# Substitutions in a minibinder against an SRPBCC family protein

The target is an SRPBCC family protein from Roseobacteraceae.

Target sequence: MQTDNTTEIAAGTDRDFSFTVPTSMPDRIWYLWTTPSTWGRWDTGLRSVSMDGVMKLGSTGRIQPLTGPKTRFTVVLFHPDTSYAFETMLPLARLKVERFFNSDRTAFTHRVSFHGVAAVPFARLFGPAFRKALPPTMRNLNALAAET

Starting binder sequence: QLSGKELLELFEREWDEYYSAFQETAEESLEENGNDEELAAEPEDFRNRLQIARDEAIEILEAEIEAEEAQ

Predicted starting complex, target first:
């Protein structure tokens, strides 16, 4: 798969999709990514997000979306300054969100995927909307990173 | 490893919790956005799509139960 640091790239299916955006502010992206209380400022599908303490592997938090139930998330991967991932639970399914930089930190990717016995129905429910919202969400994040 | 029947029972319990949490959020949204017809209709549209997803998940689990019983 070709990646171009000056080009936005969309990939995948409704069950496992990603979007990649160039950035000149990787340290600011990392701060905003790992500070869940800021997520509502760049992800317009979220009313609020909270997490106790500093993000690390195993950290838990709460997401209050604009549409859908309040839910909890758990950090399942954490590599400082490079990548992390979290999961939220669905009935017999899991929604996984991975966020990572390319090797020279000139671009970042959000990947969203559904897992579990009931993954397909929930991907049909949530996938198209989440996939459509991902590019503007990531552009908001990049713009917010540039403000500070 | 759970059987298909055990998975269906677990799904229904997890579904009830998930749907109850959605109902609470939908009530809060209606109280905040009841003056905007488009925003006030969002929870009902989402509820309909949730029901479709539930039915599809149950079909998957019932197929697993049927396959286990055929062995």
């Amino acid at each position: 798969m070709q990646t171009d640091n000056t080009t936005e790239i969309a990939a995948g299916t409704d069950r496992d999709f990603s979007f990649t955006v160039p950035t000149s502010m990787p340290d600011r992206i990392w701060y905003l990514w790992t500070t869940p209380s800021t997520w509502g400022r760049w992800d317009t599908g979220l009313r609020s997000v909270s997490m106790d303490g500093v993000m690390k592997l195993g950290s838990t938090g709460r997401i209050q979306p604009l549409t859908g139930p309040k839910t909890r998330f758990t950090v399942v991967l954490f590599h400082p300054d490079t990548s992390y991932a979290f999961e939220t639970m669905l009935p017999l399914a899991r929604l996984k969100v991975e966020r990572f930089f390319n090797s020279d930190r000139t671009a970042f990717t959000h990947r969203v995927s559904f897992h579990g016995v009931a993954a397909v129905p929930f991907a049909r429910l949530f996938g198209p909307a989440f996939r459509k919202a991902l590019p503007p969400t990531m552009r908001n994040l990049n713009a917010l990173a540039a403000e500070t | 490893q759970l059987s298909g029947k055990e998975l269906l029972e677990l799904f229904e319990r997890e579904w009830d919790e998930y749907y109850s949490a959605f109902q609470e959020t939908a009530e809060e949204s209606l109280e905040e956005n009841g003056n905007d017809e488009e925003l006030a209709a969002e929870p009902e549209d989402f509820r309909n799509r949730l029901q479709i997803a539930r039915d599809e998940a149950i079909e998957i689990l019932e197929a697993e139960i049927e396959a286990e019983e055929a062995q």

All structures here are computer models, and every effect on binding is predicted from them rather than measured.

## 1. F11M and L50F

In the binder, Phe11 on helix 1 rests against target Pro91 and Leu92, while Leu50 on helix 2 meets target Leu125. Which direction does predicted binding move with F11M and L50F?

Sharply downward, so the starting design remains the running best. Met11 keeps target Leu92 but loses Pro91, and binder Leu7, Leu10 and Glu14 also lose packing on that loop. Phe50 still meets target Leu125. Loosening along helix 1 may outweigh the contacts gained elsewhere, though neither substitution is tested alone.

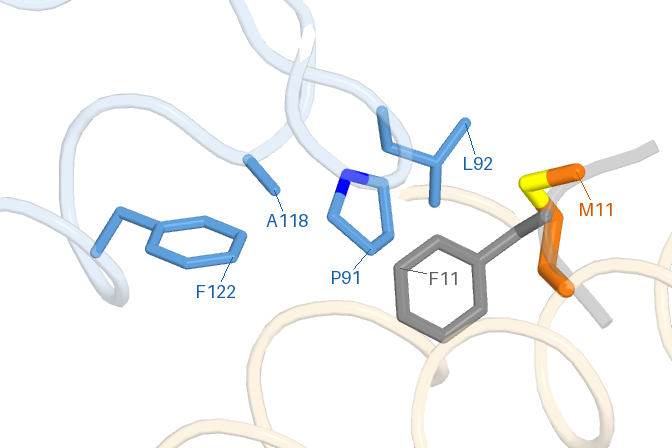
F11M beside target Pro91, Leu92, Ala118 and Phe122, with the old side chain gray, the new one orange and target residues blue. Each close-up shows one of several predicted models, with close polar atoms joined by dashes; the text follows the consensus of the predictions, so the two can differ.

## 2. Y18H, E24M and L50Y

Binder Tyr18 spans target Pro69, Leu90 and Pro91; binder Glu24 has no steady partner, and Leu50 touches target Leu125. Does the Y18H, E24M, L50Y variant show enhanced predicted affinity over the running best?

No, diminished. His18 retains only target Pro91, while Tyr50 adds target Phe126. The smaller, more polar histidine probably cannot bridge the target's loops as tyrosine does.

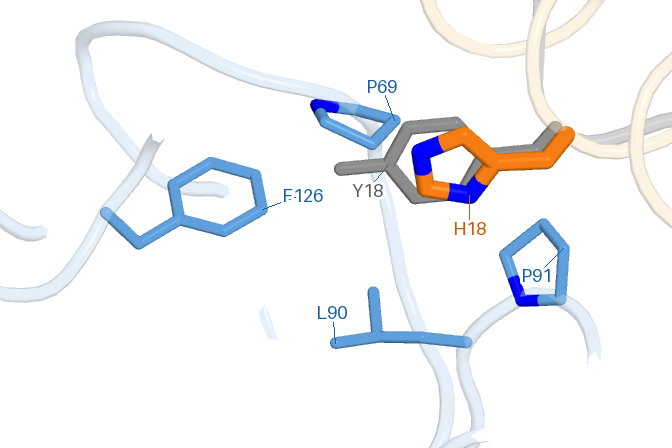
Y18H with target Pro69, Leu90, Pro91 and Phe126.

## 3. L10E and S29A

Binder Leu10 lies against target Leu92, and binder Ser29 makes no lasting contact. Could L10E and S29A cost the binder some of its grip?

No, the modelled grip stays about as before, and neither is kept. Glu10 still meets target Leu92, although binder Leu61 loses it, and Ala29 grazes target Arg47. Glutamate's methylene groups may supply enough nonpolar surface to replace leucine here.

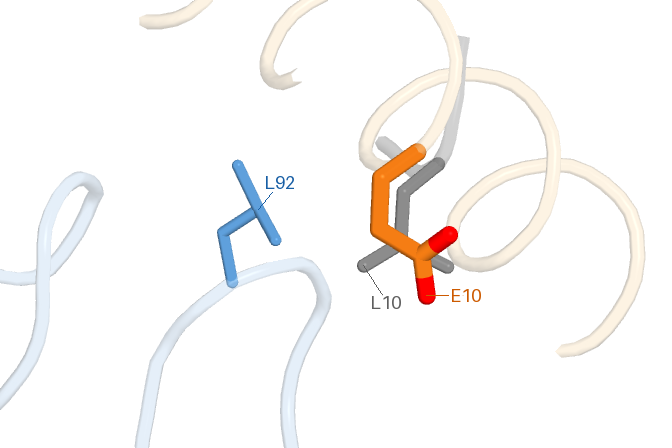
L10E next to target Leu92.

## 4. L10E, A21E and T25S

Along binder helix 1, Leu10 touches target Leu92, Ala21 brushes target Pro69 and Lys70, and Thr25 sits on target Gly68. Would L10E, A21E and T25S make the binder better?

Probably not; predicted binding looks unchanged, and the running best stands. The glutamates preserve the old contacts, while Ser25 exchanges its packing for a hydrogen bond to the backbone of target Lys70. That may be a roughly even trade.

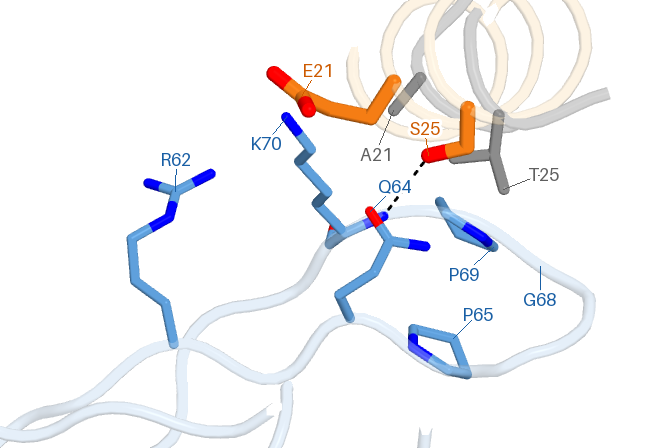
T25S and A21E near target Gln64, Gly68, Pro69 and Lys70.

## 5. L10K and L61V

Binder Leu10 and Leu61 press on target Leu92 from different helices. Which way does computed binding move with L10K and L61V?

Nowhere; it stays essentially flat, and the pair is dropped. Lys10 maintains the contact, the shorter Val61 only skims target Leu92 and Val117, and binder Leu7 picks up target Val117. Position 10 has now accepted either charge, suggesting that the side chain's carbon stem matters more than its tip.

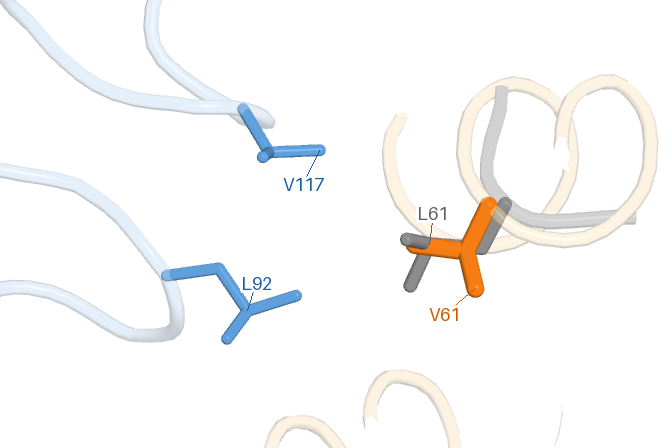
L61V with target Leu92 and Val117.

## 6. E14Y, A21Y and F22L

Binder Glu14 leans on target Pro91 and hydrogen-bonds to the backbone of target Leu92. Binder Ala21 brushes target Pro69 and Lys70, and binder Phe22 covers target Gly68 and Pro69. Is affinity expected to be enhanced by E14Y, A21Y and F22L?

No, greatly diminished. The binder cannot be placed reliably on the target, so there are no new contacts to interpret. Crowding by the tyrosines and loss of the Phe22 ring are both possible causes.

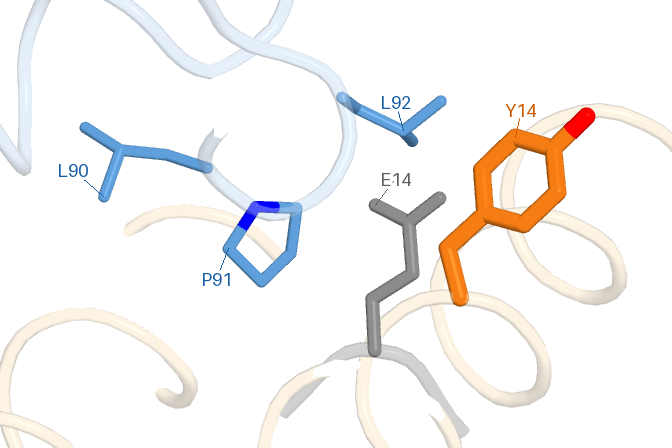
E14Y alongside target Leu90, Pro91 and Leu92.

## 7. F46Q, L50N and A53L

On binder helix 2, Phe46 contacts target Thr67, Gly68 and Phe126. Binder Leu50 and Ala53 share target Leu125, with Ala53 also meeting target Pro121. Could F46Q, L50N and A53L weaken the binder's hold?

Yes, the predicted hold loosens greatly. Gln46 and Asn50 have no steady partners, and Leu53 meets target Phe126 as the binder shifts position. Helix 1 gains some contacts, but binder Glu56 and Leu61 lose theirs. Polar amides likely suit this largely nonpolar patch poorly, and the bulkier residue 53 may contribute to the shift.

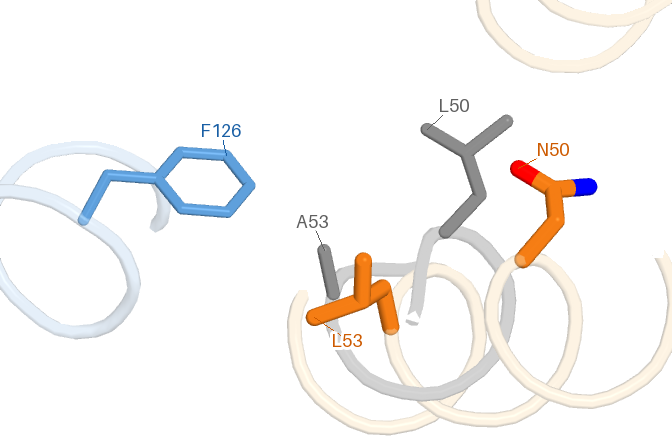
A53L and L50N near target Phe126, with the old binder overlaid on the new pose.

## 8. E14Q and P43Q

Binder Glu14 engages target Pro91 and the Leu92 backbone, whereas binder Pro43, in helix 2, has no regular contact. Would E14Q and P43Q improve the binder?

Probably, yes: predicted binding improves, and this becomes the running best. Gln14 keeps the same packing and hydrogen bond, and Gln43 finds no steady partner, so these contacts do not explain the gain. A neutral amide may be easier to bury beside a nonpolar loop, or removing proline may help the helix.

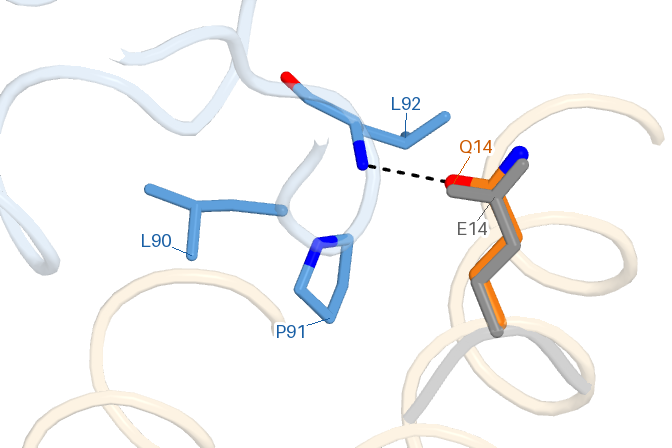
E14Q alongside target Leu90, Pro91 and Leu92.

## 9. E28D, F46N and E56V

Binder Glu28 forms a salt bridge with target Lys70, and binder Phe46 lies against target Thr67, Gly68 and Phe126. Binder Glu56 touches target Pro121 and pairs with target Arg124. Where do E28D, F46N and E56V send predicted binding?

Far downward. The salt bridges disappear, Asn46 only grazes target Thr67 and Phe126, and Val56 retains target Pro121. Binder Thr25 also gives up a hydrogen bond to the target Lys70 backbone, present in the running best, for packing on target Gly68. As in trial 7, losing the ring at 46 is a plausible contributor.

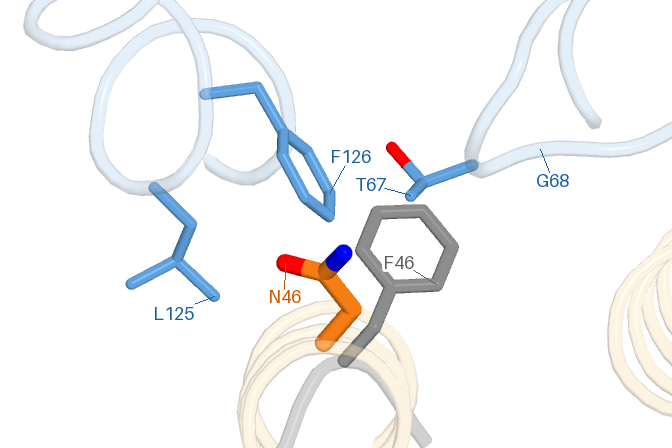
F46N with target Thr67, Gly68, Leu125 and Phe126.

## 10. F11M and F22M

Binder Phe11 covers target Pro91 and Leu92, and binder Phe22 covers target Gly68 and Pro69. Does the F11M, F22M variant show enhanced computed affinity over the running best?

No, diminished. Met11 keeps its partners this time, but Met22 loses target Gly68 and binder Trp15 loses target Pro91. Flat, rigid rings may fit these proline-containing loops better than flexible methionine does.

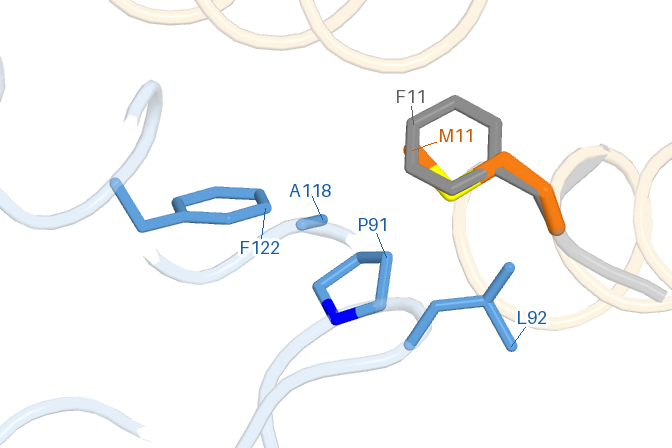
F11M with target Pro91, Leu92, Ala118 and Phe122.

## 11. L10V, Y18A and E56N

In the binder, Leu10 meets target Leu92, Tyr18 bridges target Pro69, Leu90 and Pro91, and Glu56 engages target Pro121 and Arg124. Could L10V, Y18A and E56N cost the binder some grip?

Yes, the modelled grip loosens severely. Ala18 loses steady contact, while Val10 and Asn56 scarcely reach target Leu92 and Pro121, respectively. The salt bridges to target Arg124 and Lys70 vanish, and binder Arg49 and Ala53 lose contacts too. Together with trial 2, this suggests that position 18 needs a large ring, although the other substitutions may share the blame.

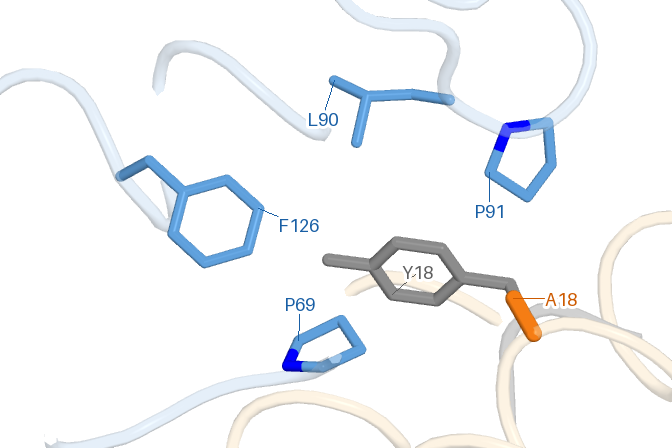
Y18A with target Pro69, Leu90, Pro91 and Phe126.

## 12. Q14I and E28R

Binder Gln14 rests on target Pro91 and hydrogen-bonds to the target Leu92 backbone; binder Glu28 pairs with target Lys70. Would Q14I and E28R make the binder better?

Probably not; it looks worse in the prediction. Ile14 keeps the packing, but its side chain cannot hydrogen-bond. Arg28 has no stable partner, and binder Phe22, Thr25 and Phe46 lose contacts around target Gly68 and Lys70. The missing hydrogen bond and a positive charge near that lysine could each contribute.

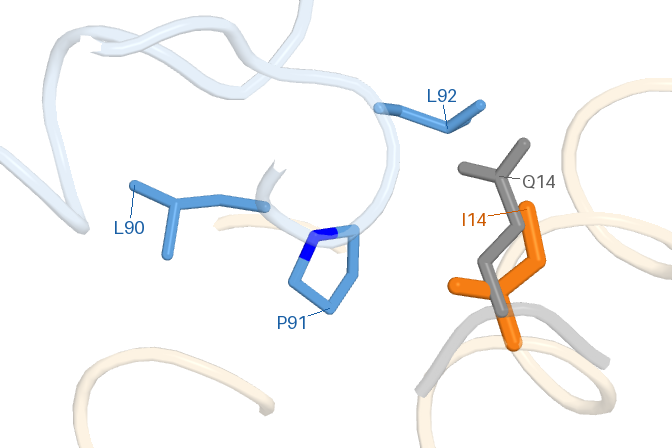
Q14I alongside target Leu90, Pro91 and Leu92.

## 13. A21L, I60N and L61A

Binder Ala21 lightly touches target Pro69 and Lys70. Late in binder helix 2, Ile60 meets target Pro121 and Leu61 meets target Leu92. Which direction does predicted binding take with A21L, I60N and L61A?

Steeply downward. Leu21 settles onto target Pro69, but Asn60 hardly reaches target Pro121 and Ala61 disengages. Shortening residue 61 to valine is tolerated in trial 5, so the cost may come from polarity at 60 or the deeper cut at 61.

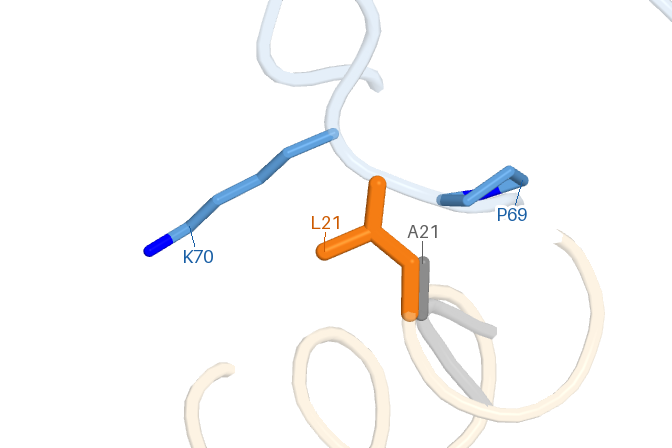
A21L near target Pro69 and Lys70.

## 14. L10I and E28F

Binder Leu10 contacts target Leu92, and binder Glu28 makes its salt bridge to target Lys70. Does the L10I, E28F variant have enhanced predicted affinity?

No, comparable, so the running best stands. Ile10 preserves the packing, while Phe28 makes no steady contact. The salt bridge therefore appears dispensable, and its loss alone is unlikely to explain trials 9 and 12.

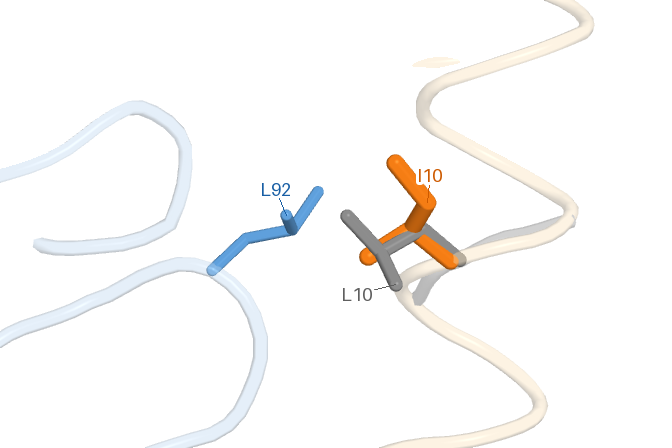
L10I next to target Leu92.

## 15. L7F and F46Q

Binder Leu7 touches target Leu92, and binder Phe46 spans target Thr67, Gly68 and Phe126. Could L7F and F46Q loosen the binder's grip?

Yes, the computed grip loosens. Phe7 keeps its partner, but Gln46 merely brushes target Thr67. Binder Thr25, Glu28 and Glu32 also lose polar links to target Lys70 and Arg47. Every variant with an amide at 46 fares worse, suggesting that phenylalanine helps seat this end of the binder.

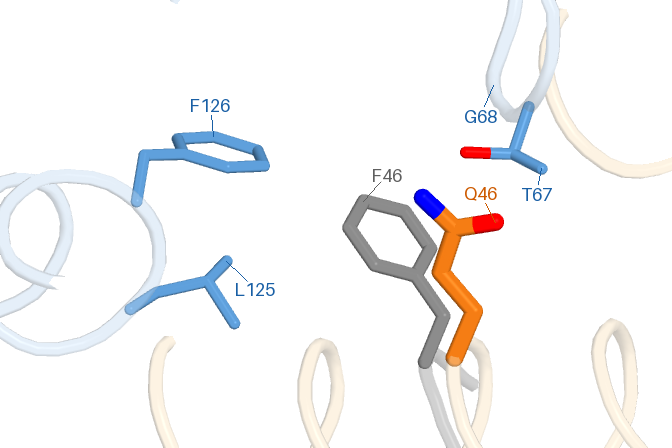
F46Q with target Thr67, Gly68, Leu125 and Phe126.

## 16. T25S, S29H and E42I

In the running best, Thr25 hydrogen-bonds to the backbone of target Lys70, Ser29 hydrogen-bonds to target Arg47, and Glu42 has no steady partner. Would T25S, S29H and E42I make a better binder?

Probably, yes: predicted binding strengthens, and all three join the running best. Ser25 keeps the backbone bond, adds a hydrogen bond to target Gln64 and nestles against target Pro69. His29 lies against target Arg47 and Leu66 and hydrogen-bonds to the latter's backbone. Ile42 only grazes target Thr67. Since T25S brings no gain with different partners in trial 4, histidine's longer reach may matter most, but its effect is not isolated.

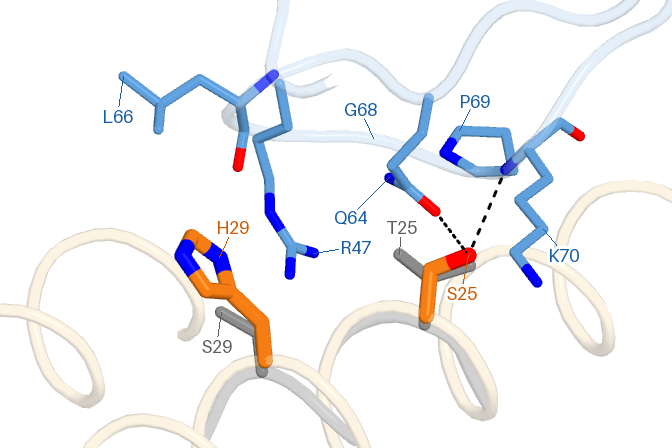
T25S and S29H with target Arg47, Gln64, Leu66, Pro69 and Lys70.

## 17. W15V and A21V

Binder Trp15 touches target Pro91 and Phe122, while binder Ala21 skims target Pro69 and Lys70. Which direction does modelled binding move with W15V and A21V?

Nowhere much; it stays flat, and neither is adopted. Val15 keeps only target Pro91, and binder Ser25 loses its bond to target Gln64. Meanwhile, binder Val21 and Phe46 gain packing on target Pro69, Phe11 on target Phe122, and Leu61 on target Val117. These gains may offset the missing tryptophan.

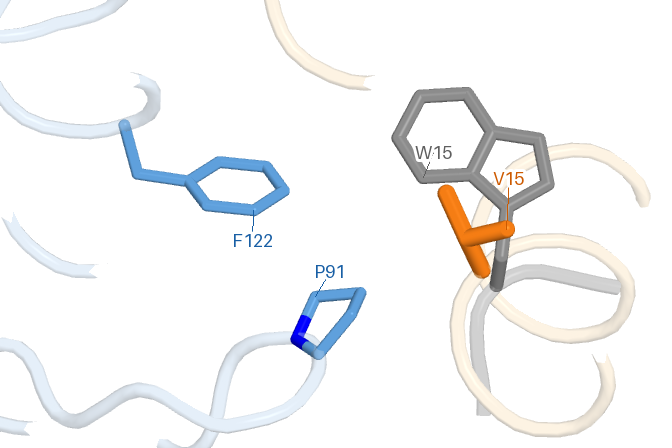
W15V near target Pro91 and Phe122.

## What this target wants from a binder

The best design overall comes from trial 16. It carries E14Q, T25S, S29H, E42I and P43Q and is predicted to bind better than the start.

Final binder sequence: QLSGKELLELFERQWDEYYSAFQESAEEHLEENGNDEELAAIQEDFRNRLQIARDEAIEILEAEIEAEEAQ

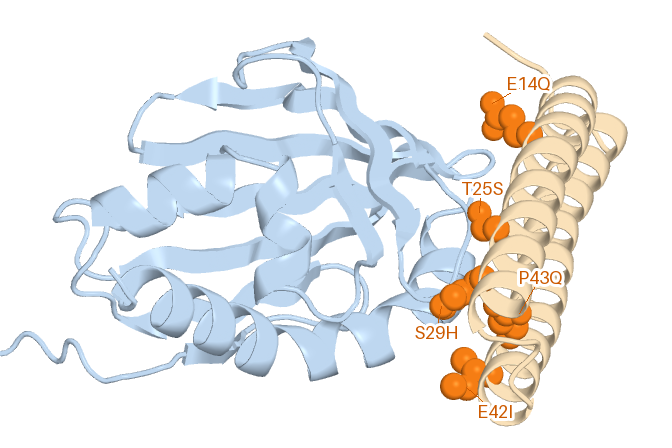
The final complex, with the target pale blue, the binder pale orange and side chains that differ from the start as orange spheres.

The predictions favor aromatic rings at binder positions 11, 18, 22 and 46, covering the target's Thr67–Pro69 and Leu90–Leu92 loops and Phe126. They also favor keeping nonpolar binder Leu50, Ala53 and Ile60 against the target helix bearing Pro121 and Leu125, with binder Glu56 paired to target Arg124.

Around this core, they favor neutral side chains that can hydrogen-bond to the target's loop backbone: glutamine at binder position 14, serine at 25 and histidine at 29. Binder position 10 accepts varied chemistry, and Trp15 and Glu28 appear replaceable.

The changes to avoid are shrinking the core rings, putting polar amides at 46, 50 or 60, and placing isoleucine or tyrosine at 14. Because every trial combines substitutions, these preferences for single positions remain inferences.